User: The target is a bacterial ACT domain-containing protein.

Target sequence: MSSGDGSSTSFETMRGRDYPTIRQFTVFLENRVGQLLEVVRRFEGTGIRIVALSISDSAECAFVRFLVSHPERGREILERAGLAIIESDLIGVELPEGGQPLLQICSALLQAEINIIQAYPLIFRPHGEPAVAIMVDNTEQALETLARKGFRMITEGDLLDSMG

Starting minibinder: GIPMTLSVEELRVVIEAMLSIAKRRGVDEDYDIIEEFANEIAEADDPEKVEMAKEYLEEIRRLR

Modelled complex:
């Protein structure tokens, strides 16, 4: 069914709802707390959610890693704030039920000889269960391994559905 | 107007990130910025946001 073309596509992502990885944006902060606050203020009222956030701070620099509910719109917000952006693909994976859910994920990847480079929790629960975002050294094999073992992945569409 | 879209959970993660930066740098300006933000949240209509903001204002007072 055709629906008003322009209005429909304003919420879609360019890679599509079923795309199996989610996008992380990394930005460098010169005016550290002030720039982070500026980013937060630009997200207010847009309907775009901050899905996950991680920060690394050292004597020389600070940078913030973001996952947002709509990656193209989030990129625009960050660019309008004057921030240089690095994009990365991460795997969003729901924590399985039962004991030791993180251990289950780590064990599955270890069996496939896949290294975890980064990991941090999602702020909200796309399917009602907690989830983590992970960066690995072999994304395609990690996706295949986790799917084969019955883990539920978080797609771009899952994050998009969190928009208000 | 447009309703506030950031949840208590999102705001908590953001404030914790700002505090992590402030604790490492140890400069008053960083804490001033976080306090201003927390004071704005304390004016919200959402009691959970207000309580969270007050908790962080107390924490900042202890850290400075």
């Amino acid at each position: 069914m055709s629906s008003g073309d322009g209005s429909s596509t304003s919420f879609e992502t360019m890679r599509g709802r079923d795309y199996p990885t989610i996008r992380q944006f990394t930005v460098f902060l010169e005016n550290r707390v002030g720039q982070l606050l500026e980013v937060v203020r630009r997200f207010e009222g847009t309907g775009i959610r901050i899905v996950a956030l991680s920060i690394s701070d050292s004597a020389e620099c600070a940078f913030v890693r973001f996952l947002v509910s709509h990656p193209e719109r989030g990129r625009e917000i960050l660019e309008r704030a004057g921030l240089a952006i690095i994009e990365s693909d991460l795997i969003g994976v729901e924590l399985p039920e039962g004991g030791q859910p993180l251990l289950q994920i780590c064990s599955a990847l270890l069996q496939a000889e896949i290294n975890i480079i980064q990991a941090y929790p999602l702020i909200f629960r796309p399917h009602g269960e907690p989830a983590v975002a992970i960066m690995v050294d072999n994304t395609e094999q990690a996706l295949e391994t986790l799917a084969r073992k019955g883990f539920r992945m978080i797609t771009e569409g899952d994050l998009l559905d969190s928009m208000g | 107007g447009i309703p506030m879209t950031l949840s208590v959970e999102e705001l908590r993660v953001v404030i914790e990130a700002m505090l992590s930066i402030a604790k490492r740098r140890g400069v008053d300006e960083d804490y001033d910025i976080i306090e201003e933000f927390a004071n704005e949240i304390a004016e919200a209509d959402d009691p959970e946001k207000v309580e969270m903001a007050k908790e962080y204002l107390e924490e900042i007072r202890r850290l400075r």

Expert: All structures and binding effects discussed here are computed predictions, not experimental findings.

User: The first variant makes the binder edits L11M, I21T and D30N. In helix 1, L11 grazes target E44 and I21 packs against target R32, V33 and I55; in helix 2, D30 meets target V33. Is the combination favourable?

Expert: No, it is predicted to be strongly unfavourable, so the starting design remains the baseline. No reliable pose emerges. The smaller, polar threonine may cover target V33 and I55 poorly, but the edits cannot be separated.

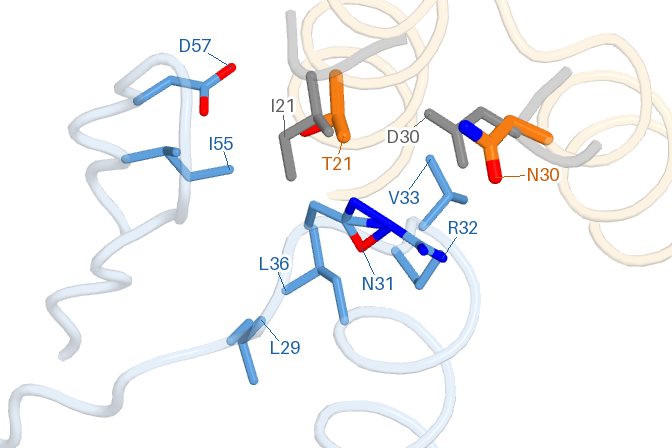
I21T and D30N near target R32, V33 and I55, with old side chains gray, new ones orange and target residues blue. Here and below, any dashes link polar atoms that lie close in one sampled model; the text counts only contacts that most of the models share.

User: What is the expected effect of E9F, M18L and E40K? In helix 1, E9 brushes target I123 and M18 rests against target V33, L36 and L37. In helix 2, E40 forms a salt bridge with target R41.

Expert: Binding is expected to diminish greatly, and the baseline stays. The variant cannot be placed with confidence. Lysine would bring a positive charge toward target R41, though the other edits may also contribute.

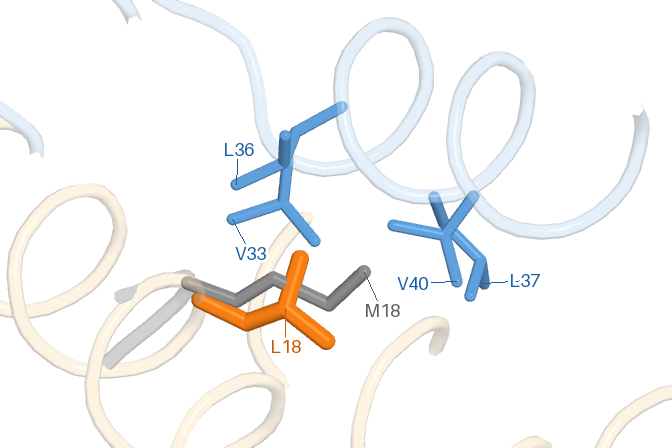
M18L beside target V33, L36, L37 and V40.

User: Would M18L help or hurt alongside L6I and R25Y? L6, in the N-terminal loop, touches target E44 and I50, while R25 in helix 1 lies against the like-charged target R32.

Expert: The set is predicted to hurt and is dropped. I6 loses target I50, L18 loses target L37, and binder R24 loses target S58. Y25 hydrogen-bonds to target N31, which perhaps cannot offset the thinner hydrophobic packing.

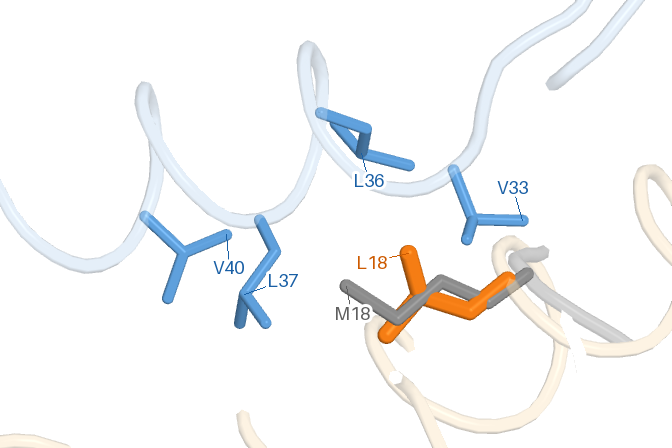
M18L with target V33, L36, L37 and V40.

User: E10 in helix 1 contacts target R49, I50 and I123 and hydrogen-bonds to the backbone of I50. Does E10D favour or disfavour complex formation?

Expert: Formation is heavily disfavoured in the prediction, leaving the baseline unchanged. There is no dependable pose. Aspartate keeps the charge but is one carbon shorter, so it may not reach that backbone.

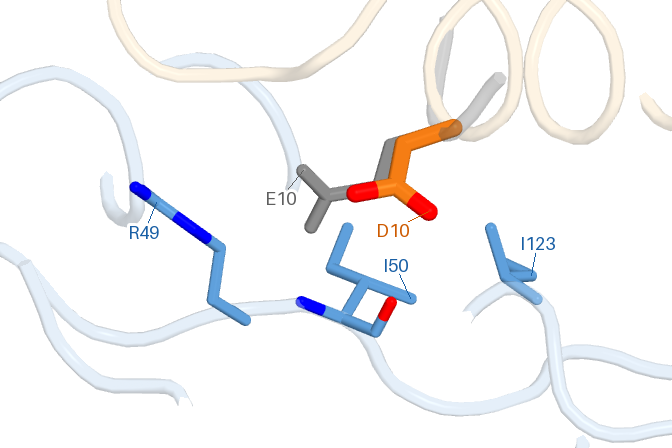
E10D overlaid on the baseline pose, near target R49, I50 and I123.

User: Would L6Q, replacing the leucine against target E44 and I50, be worth keeping?

Expert: No, predicted binding declines sharply. No convincing complex forms, plausibly because a polar amide is a poor partner for the hydrophobic target I50.

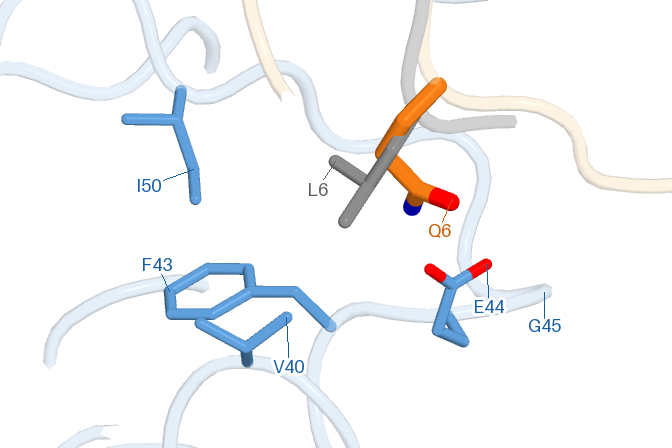
L6Q overlaid on the baseline pose, near target V40, F43, E44 and I50.

User: Is E10R favourable, at the glutamate that bonds to the backbone of target I50?

Expert: No, it is computed to be very unfavourable, and the baseline holds. The pose is uncertain, but arginine probably repels target R49 and cannot accept the hydrogen bond as glutamate does.

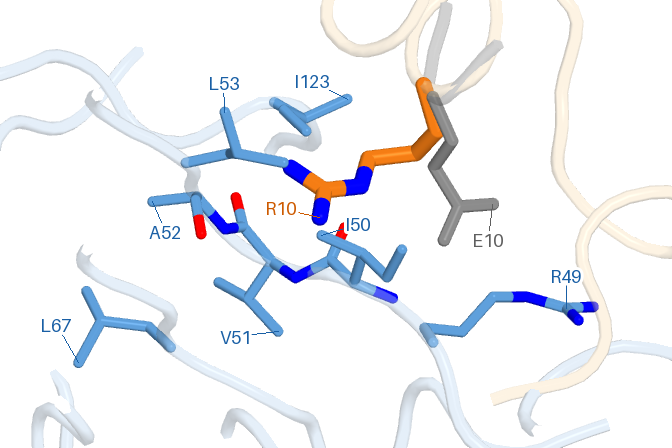
E10R overlaid on the baseline pose, near target R49, I50 and I123.

User: G1, at the binder's N-terminus, has no steady contact with the target. What should I expect from G1S?

Expert: It is expected to enhance binding and joins the baseline. S1 makes no lasting contact either, so the contacts do not explain the gain.

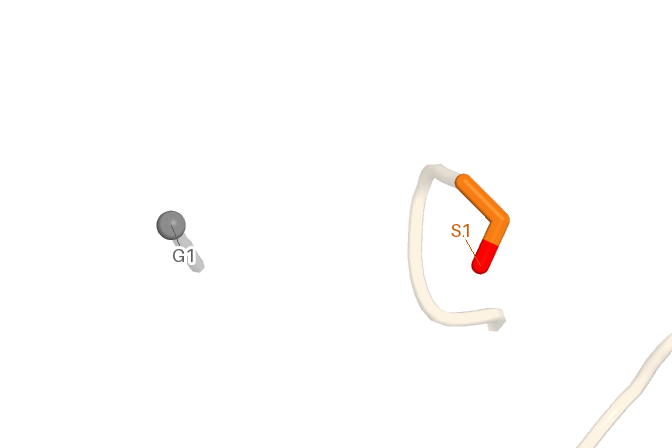
G1S with the old binder overlaid on the new pose and no target residue close enough to draw.

User: S20 in helix 1 only skims target D57. Would S20N help or hurt?

Expert: It hurts predicted binding, so S20 stays. N20 finds no consistent partner on the target, and losing so faint a contact explains little.

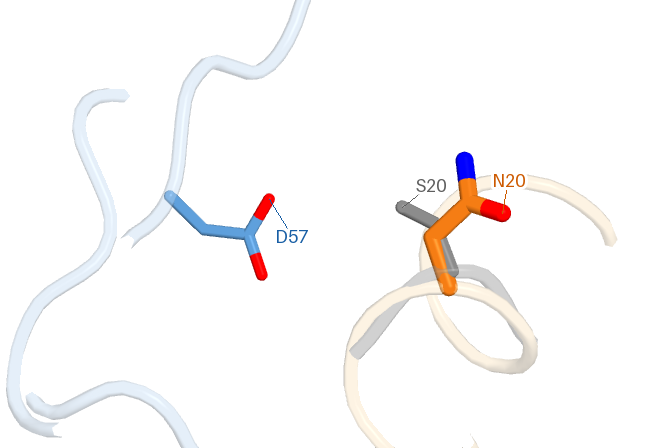
S20N near target D57.

User: In the current baseline, E10 keeps its earlier contacts and also forms a salt bridge with target R49. Is complex formation favoured by E10R here?

Expert: It is again strongly disfavoured in the model, and E10 stays. No trustworthy pose appears, consistent with an attraction to target R49 turning into repulsion.

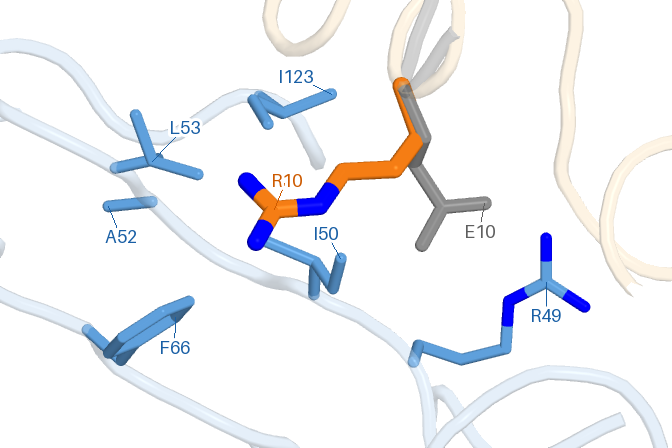
E10R overlaid on the baseline pose, beside target R49, I50, L53 and I123.

User: I34 in helix 2 leans on target V33. Would I34V be worth adopting?

Expert: No, modelled binding declines. V34 still touches target V33, but with one carbon fewer it may fit less snugly.

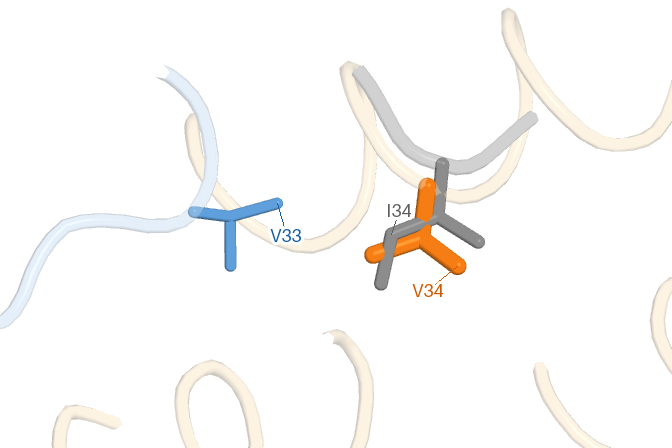
I34V beside target V33.

User: Are M4D, L6F and I33L favourable together? In the loop, M4 touches target E44, while L6 touches target E44 and I50 and makes a backbone hydrogen bond to E44. I33 in helix 2 meets target V33 and G34.

Expert: Yes, the prediction is favourable, and all three enter the baseline. F6 nestles against target V40, F43 and I50, D4 has no steady contact, and L33 retains target V33. Binder I2 gains contact with target R41 and E44, plus a backbone hydrogen bond to E44, while binder T5 loses one. The aromatic ring may fill the hydrophobic patch better, although no variant isolates it.

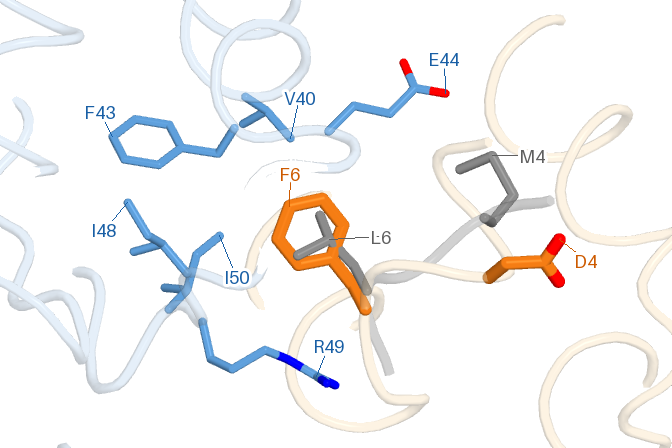
L6F and M4D near target V40, F43, E44 and I50.

User: What is the expected effect of S1E, F6A and R24E? S1 now makes a backbone hydrogen bond to target E44, and F6 covers that hydrophobic patch. R24 in helix 1 lies along target D57, S58 and A59, forming a salt bridge with D57 and hydrogen bonds to target N31 and the S58 backbone.

Expert: Binding is expected to fall steeply, so none is kept. E1 hardly reaches target E44, A6 loses the patch, and E24 sits near the like-charged target D57. Binder I2 and T5 also lose hydrogen bonds. Lost packing and repulsion could both contribute.

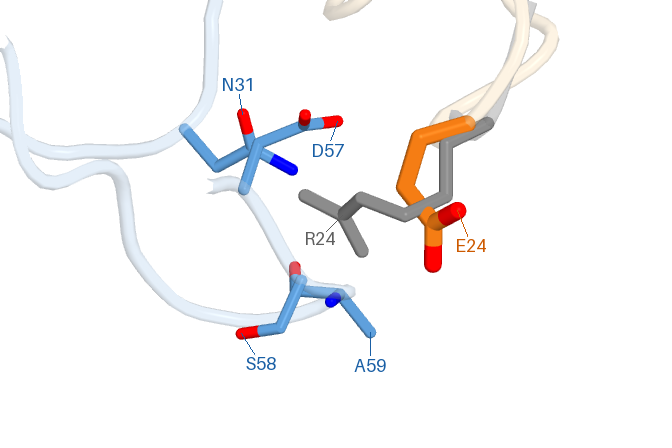
R24E near target N31, D57, S58 and A59.

User: Would E40R, at the glutamate paired with target R41, help or hurt?

Expert: It is predicted to hurt badly, and the baseline stands. R40 has no stable target contact. The likely cost is the salt bridge, since both side chains are now positive.

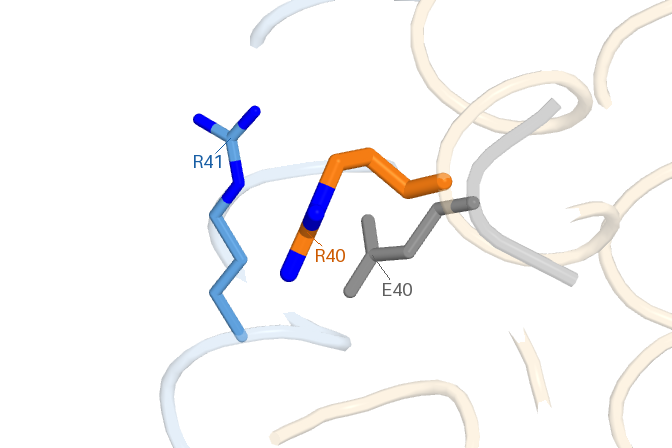
E40R near target R41.

User: T5 in the loop touches target E44 and hydrogen-bonds to the backbone of target G45. Does T5S favour or disfavour the complex?

Expert: The complex is predicted to be favoured, and this variant becomes the baseline. S5 preserves both interactions, and binder F6 gains contact with target E44. Removing the methyl while keeping the hydroxyl may let the loop settle closer.

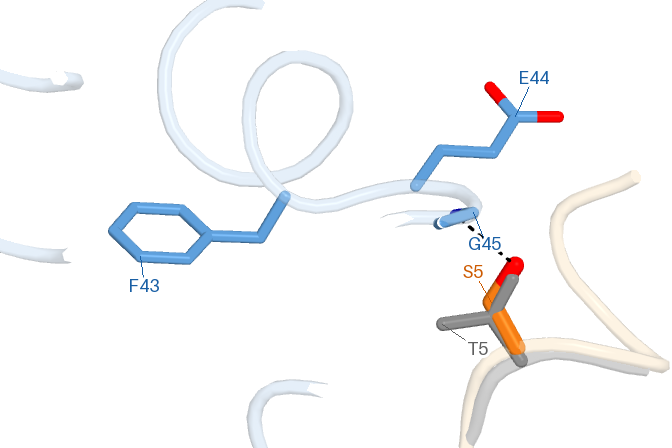
T5S near target F43, E44 and G45.

User: R24 now rests against target D57 in a salt bridge. Would R24K be worth keeping?

Expert: Not especially; predicted binding barely changes, so R24 stays. K24 keeps the contact and the salt bridge, and binder E10 regains its hydrogen bond to the target I50 backbone. Either positive side chain seems to serve.

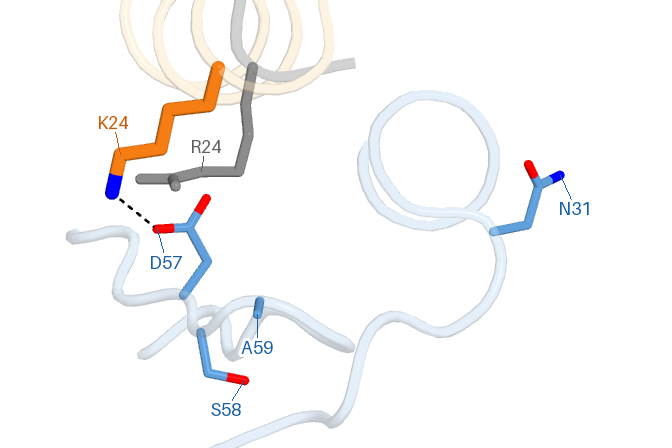
R24K near target N31, D57, S58 and A59.

User: I21 now sits among target N31, R32, V33, L36 and I55. Is I21N favourable?

Expert: No, it is predicted to be highly unfavourable and is not kept. N21 still touches target V33 and I55 and hydrogen-bonds to target D57, but loses the other contacts. Binder E10 regains its bond to the target I50 backbone, while binder D30 loses its bond to the target V33 backbone. The new hydrogen bonds probably cannot replace isoleucine's hydrophobic packing.

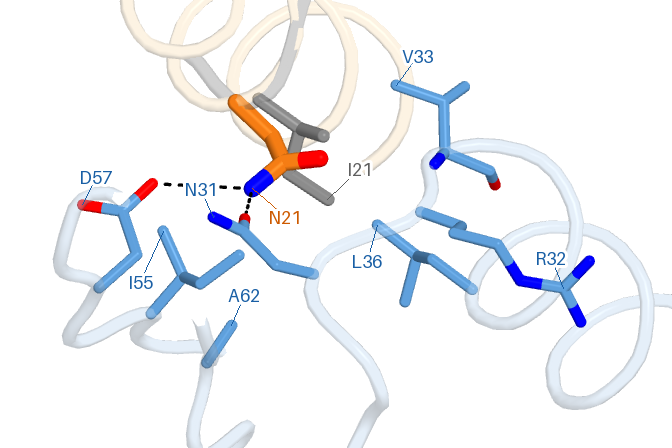
I21N among target N31, R32, V33, L36, I55 and D57.

User: Which design is best overall?

Expert: The baseline carrying G1S, M4D, T5S, L6F and I33L, which is predicted to bind far better than the starting design, with a confidently modelled interface.

Final sequence: SIPDSFSVEELRVVIEAMLSIAKRRGVDEDYDLIEEFANEIAEADDPEKVEMAKEYLEEIRRLR

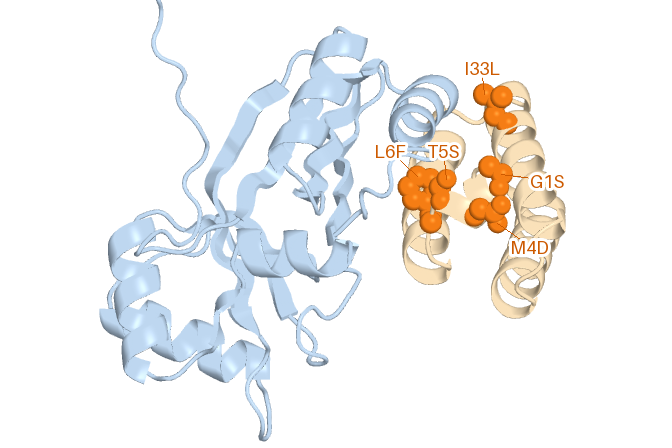
The final complex, with the target pale blue, the binder pale orange and side chains that differ from the start as orange spheres.

User: What does this target want from a binder?

Expert: The predictions favour hydrophobic packing flanked by matched charges. Binder position 6 suits a large nonpolar side chain, such as phenylalanine against target V40, F43 and I50. Binder M18, I21 and I34 supply nonpolar bulk around target V33. Glutamate is preferred at binder positions 10 and 40, facing target R49 and R41, and arginine or lysine at 24, facing target D57. Serine is favoured at binder positions 1 and 5.

They argue against polar residues at binder positions 6 and 21, shorter side chains at 10 and 34, and charge reversal at 10, 40 and probably 24.